Client: Here are the target, UPF0339 protein PA0329 from bacteria, and my starting nanobody.

Target: MAAKFHLKKAKDGQFHFNLHAANGEIILTSELYKAKDSALGGIESVRKNSQRDGAFEVKPANNGKFHFVLKATNGQVVGQSQLYASQANAEAGVQSVKRATPEAGLSDES

Nanobody: QVQLQESGGGLVQPGGSLRLSCAASGTSSIYGLVGWYRQAPGKERELVASIFGSDKTKYAESVEGRFTISRDNVKNTLYLQMNSLKPEDTAMYYCRDFMYESWGQGTQVTVSS

How does it sit?

Consultant: All structures and outcomes here are computed predictions, not measurements. I number each chain sequentially, without an antibody scheme. In the binder's CDR1, Y31 lies against target A61, H67 and L83. In CDR2, F52 covers target T29 to E31, V77, G79 and Q80, while K56 pairs with E31. In CDR3, F98 meets target H16 and L32, M99 reaches I26, T29, S81 and Q82, and E101 pairs with K8. The framework touches target K11 and D12.

Client: Could you help me understand how F52H affects recognition of the target?

Consultant: Predicted recognition suffers badly. The parent's phenylalanine spans both of the target segments under CDR2, but with histidine no reliable binding arrangement emerges. A smaller, more polar ring probably covers that surface poorly.

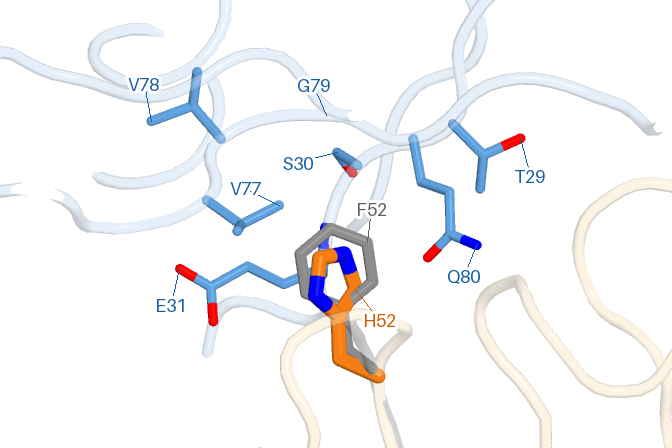
F52H, with the old side chain gray, the new one orange, and target residues including E31, V77 and Q80 blue. Only one of the repeated predictions is pictured each time, with dashes for its possible hydrogen bonds; the text goes by what most predictions agree on, which may be fewer bonds.

Client: Verdict on Y31K?

Consultant: Detrimental, in the prediction. Lysine still touches target H67 and L83 and adds a backbone hydrogen bond to Q80, but loses A61. A flexible, charged chain seems a poor substitute for a flat ring.

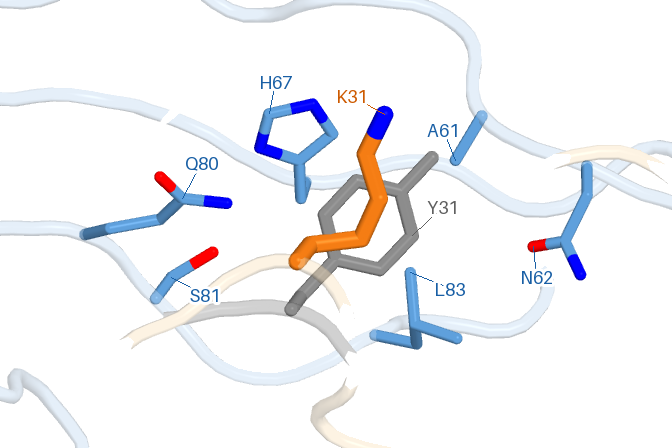
Y31K beside target A61, H67, Q80 and L83.

Client: Would I regret ordering F52L with G53S, binding-wise?

Consultant: Probably; predicted binding gets much worse. The model cannot place this variant convincingly. I suspect the loss of the F52 ring, though the accompanying CDR2 mutation prevents a clean attribution.

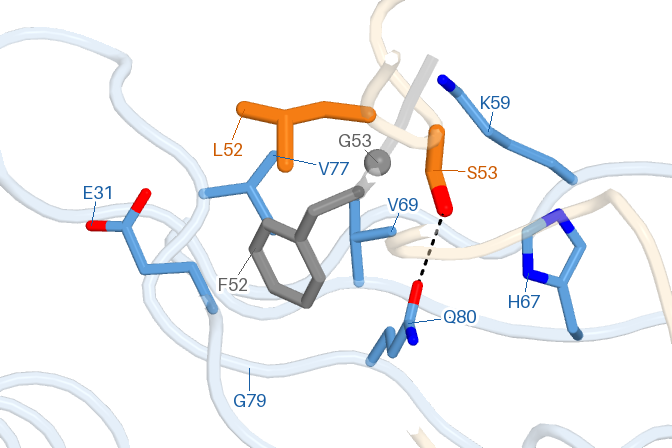
F52L and G53S near target E31, V77, G79 and Q80.

Client: Should I expect G53S with K56N to boost binding?

Consultant: No, expect essentially no change. Serine keeps a hydrogen bond to target Q80 and adds contact with V77, while asparagine trades the E31 salt bridge for a hydrogen bond. A gain and a loss might cancel. Serine's tolerance here also points to F52L as the previous variant's problem.

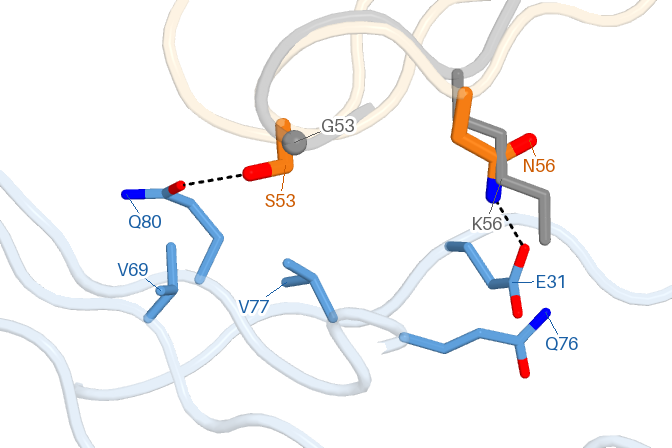
G53S and K56N near target E31, V77 and Q80.

Client: Label F52G with K56N as gain, loss or neutral for binding.

Consultant: A large predicted loss, with no dependable pose. K56N is tolerated alongside G53S, so the likelier cause is removing the side chain that covers target V77 and its neighbours.

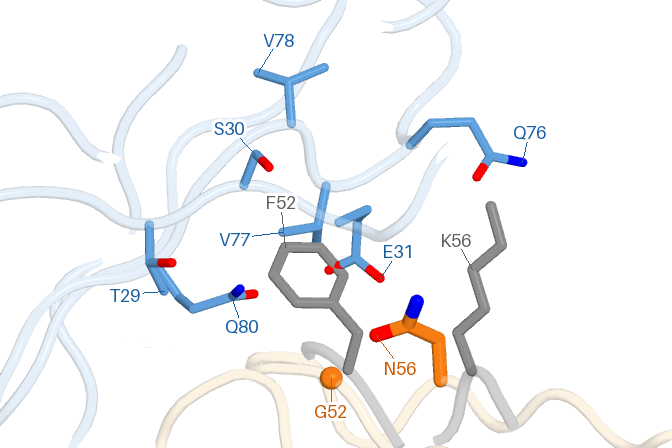
F52G and K56N near target S30, E31, V77 and Q80.

Client: What does F98Y do to recognition?

Consultant: Predicted recognition suffers. Either ring in this CDR3 position rests on target H16 and L32, so the contacts don't explain the decline. The added hydroxyl may be awkward to accommodate.

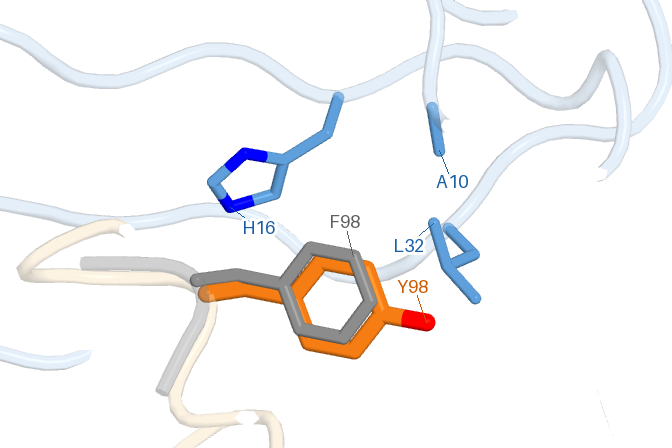
F98Y beside target A10, H16 and L32.

Client: Your verdict on S54V with Y100W?

Consultant: Beneficial in the model, and this becomes the parent. In CDR3, tyrosine only grazes target I26 and Q82, whereas the larger tryptophan settles against them. In CDR2, valine brushes target H67 where serine has no steady contact. Elsewhere, binder S29 and framework N73 gain hydrogen bonds to target K65 and N62, and Y31 reaches Q80, although G53 loses its bond to Q80. Tryptophan's extra surface is a plausible reason, but neither mutation is isolated.

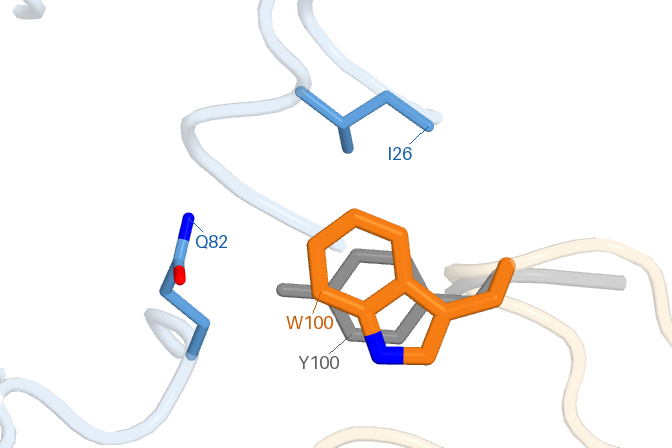
Y100W beside target I26 and Q82.

Client: Is S29G with K56R an order I'd regret?

Consultant: Not really; predicted binding is about unchanged, so the parent stays. Glycine in CDR1 gives up target K65 and L83. Arginine keeps the E31 salt bridge and also hydrogen-bonds to the backbone of target V77, perhaps compensating.

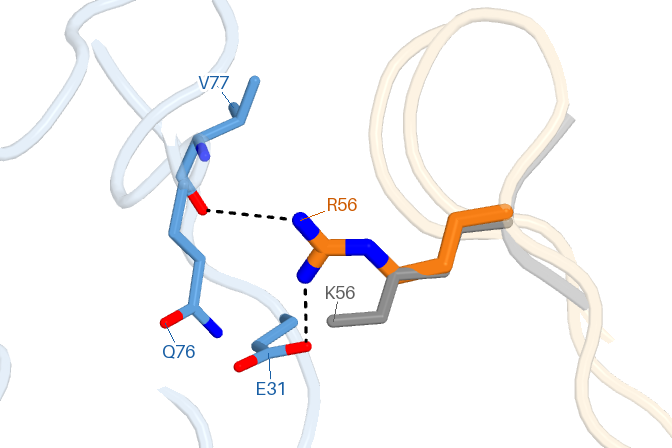
K56R near target E31, Q76 and V77.

Client: Should I expect a boost from G53S alone?

Consultant: Yes, a boost is predicted, and it is carried forward. This parent's glycine hardly reaches target Q80, while serine both nestles against it and hydrogen-bonds to it. That apparently outweighs losses elsewhere, including the bond from binder S29 to target K65.

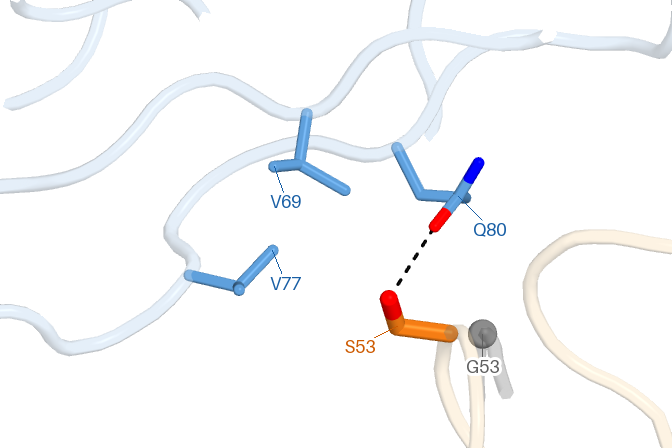
G53S near target V69, V77 and Q80.

Client: Gain, loss or neutral for E101D?

Consultant: Neutral, as modelled, so E101 stays. The shorter aspartate loses packing against target K8 but keeps the salt bridge, suggesting that either acid serves.

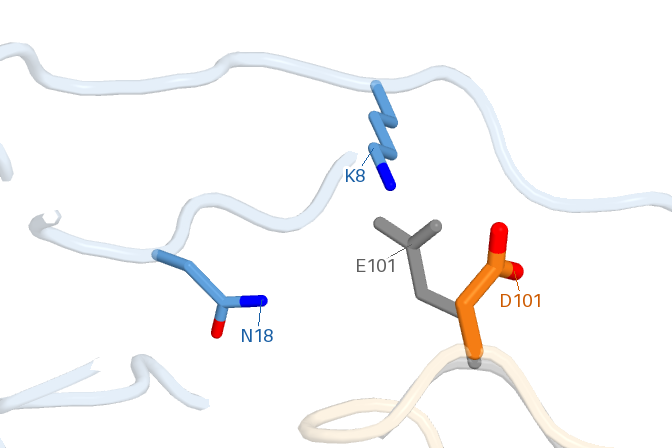
E101D near target K8 and N18.

Client: How do F52L and M99Y together affect recognition?

Consultant: Predicted recognition suffers severely, and no credible complex forms. The variant removes the F52 ring and puts a rigid ring where methionine fits among target I26, T29, S81 and Q82. Either could be responsible.

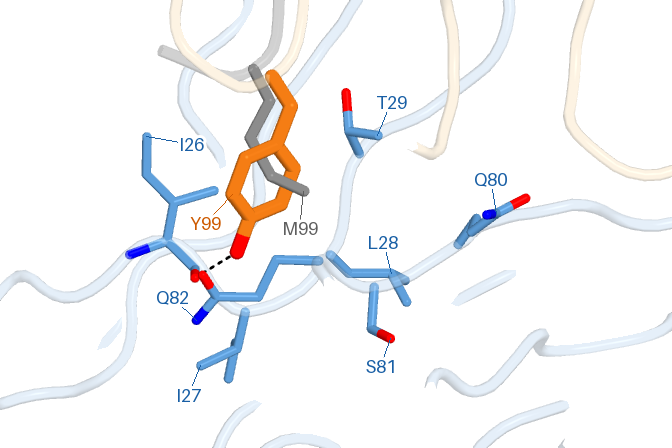
M99Y among target I26, T29, S81 and Q82.

Client: And the verdict on G32I with F98I?

Consultant: Strongly detrimental in the prediction, with no trustworthy pose. Binder G32 in CDR1 sits close to target T29 and Q80, where isoleucine may not fit, and F98I removes the ring from target H16 and L32. I can't separate the effects.

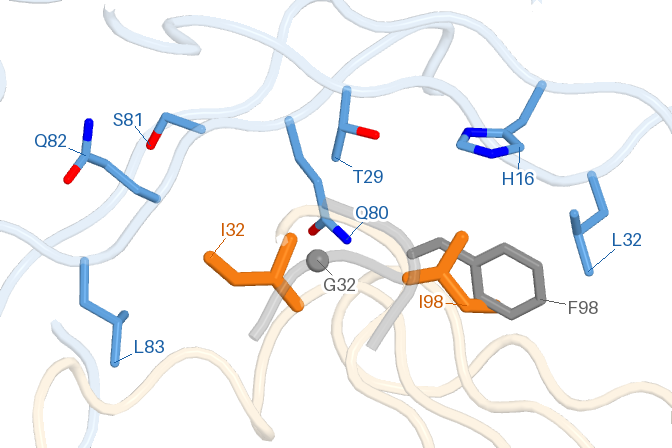
G32I and F98I near target H16, T29, L32 and Q80.

Client: Would I regret ordering S53T with M99F?

Consultant: Probably; modelled binding gets far worse. Threonine touches target V77 but loses Q80. Phenylalanine loses target S81 and the backbone hydrogen bond to N18, and neighbouring binder W100 comes away from I26 and Q82. The ring may displace CDR3, though threonine could share the blame.

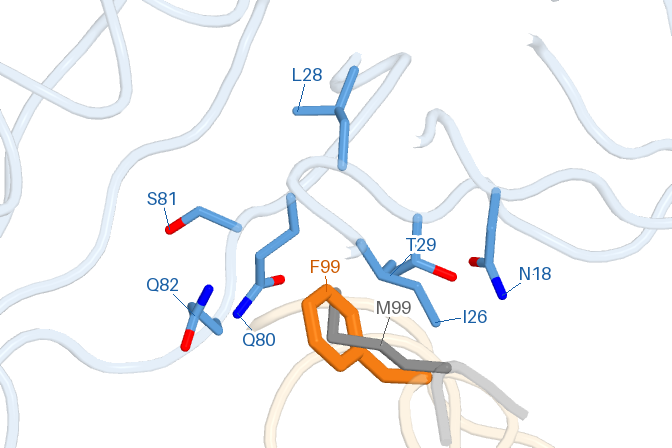
M99F among target N18, I26, T29, S81 and Q82.

Client: Should S29D with S53F boost binding?

Consultant: No, expect a decline. Aspartate gains a salt bridge to target K65, and phenylalanine spreads across H67, V69, V77 and Q80, with a backbone hydrogen bond to Q80. These richer contacts don't explain the outcome; crowding, or the cost of stripping water from the new charge, might.

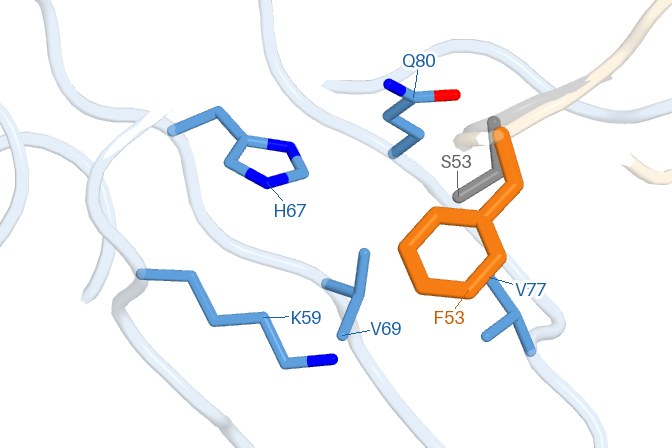
S53F near target H67, V69, V77 and Q80.

Client: How would you label V54D with M99I?

Consultant: A large predicted loss, without a convincing pose. Aspartate puts charge where valine skims target K59, H67 and Q80. Branched isoleucine may fail to follow methionine's path between target I26 and Q82. Either mutation, or both, could matter.

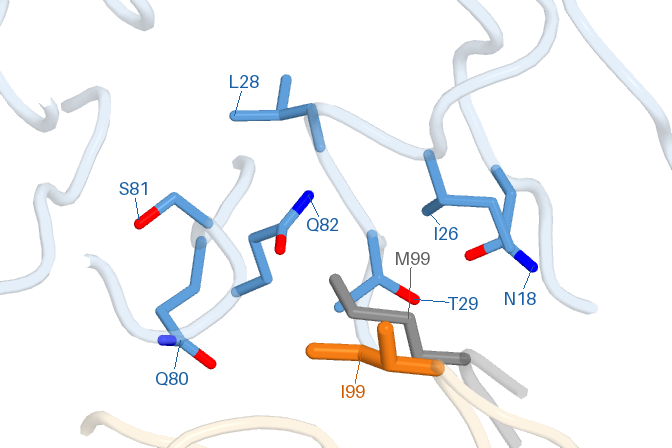
M99I among target N18, I26, T29 and Q82.

Client: Help me understand what L33M with K56R does to recognition.

Consultant: Predicted recognition improves, giving a new parent. Methionine in CDR1 keeps target E31 and L32 but leaves H16. Arginine retains the E31 salt bridge and adds hydrogen bonds to Q76 and the V77 backbone, which suits its broad, donor-rich tip. Binder F98 also regains a backbone bond to target N18, and M99 regains L28. Arginine's network is an appealing explanation, but K56R is neutral alongside S29G, so I credit the pair.

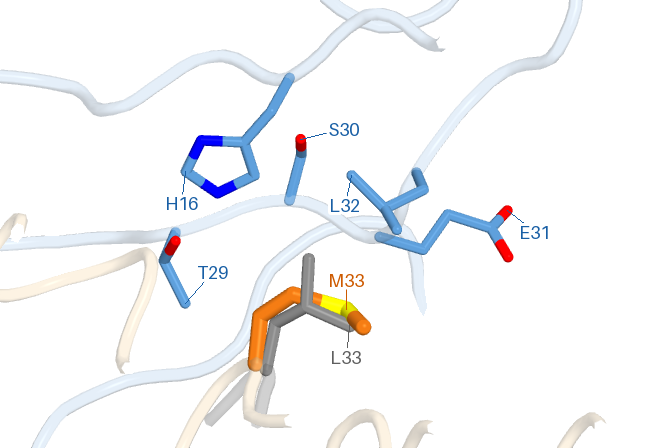
L33M near target H16, E31 and L32.

Client: Verdict on Y31Q?

Consultant: Strongly detrimental, as predicted. Glutamine keeps target L83 and makes a backbone hydrogen bond to Q80, but loses tyrosine's packing on H67 and Q80. Binder N73 also loses its bonds to target N62 and N63. As with lysine, a flexible polar chain apparently cannot replace the ring.

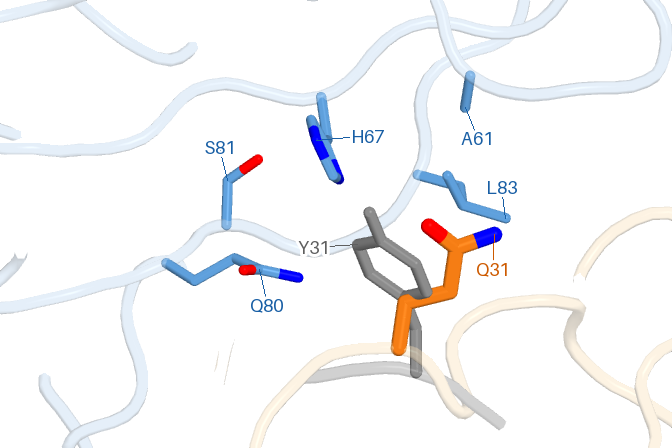
Y31Q near target H67, Q80 and L83.

Client: Which design comes out best overall?

Consultant: The one carrying L33M, G53S, S54V, K56R and Y100W. Its modelled interface is confident, and its predicted binding is far better than the starting design's.

Final sequence: QVQLQESGGGLVQPGGSLRLSCAASGTSSIYGMVGWYRQAPGKERELVASIFSVDRTKYAESVEGRFTISRDNVKNTLYLQMNSLKPEDTAMYYCRDFMWESWGQGTQVTVSS

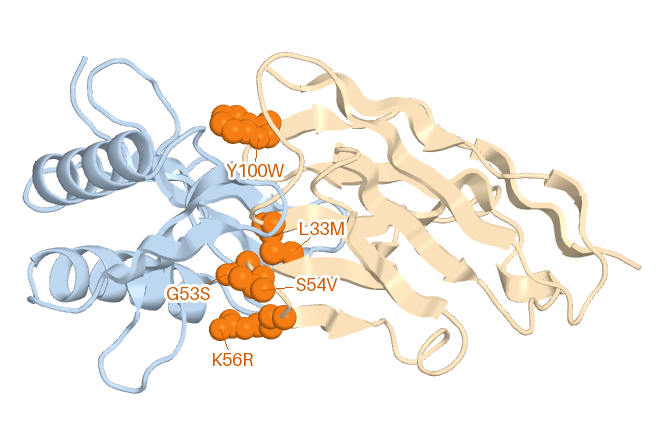
The final complex, with the target pale blue, the binder pale orange and side chains that differ from the start as orange spheres.

Client: So what does this target want from a binder?

Consultant: The predictions favor aromatic rings at three binder positions: F52 over target S30, E31, V77, G79 and Q80; Y31 against H67, Q80 and L83; and F98 on H16 and L32. Single substitutions at each do worse, even F98Y. They also favor flexible M99 between target I26 and Q82, although its replacements all come with other mutations.

Around that core, they favor a small hydrogen-bonding serine at 53 for target Q80, and either acid at 101 for target K8. W100 with V54, and R56 with M33, are supported as pairs, with tryptophan covering target I26 and Q82 and arginine linking E31, Q76 and V77.

Avoid replacing F52, putting flexible polar chains at 31, or adding a hydroxyl at 98. Be wary of rings or branching at 99 and bulk at 32 or 53. Extra contacts alone do not guarantee better predicted binding.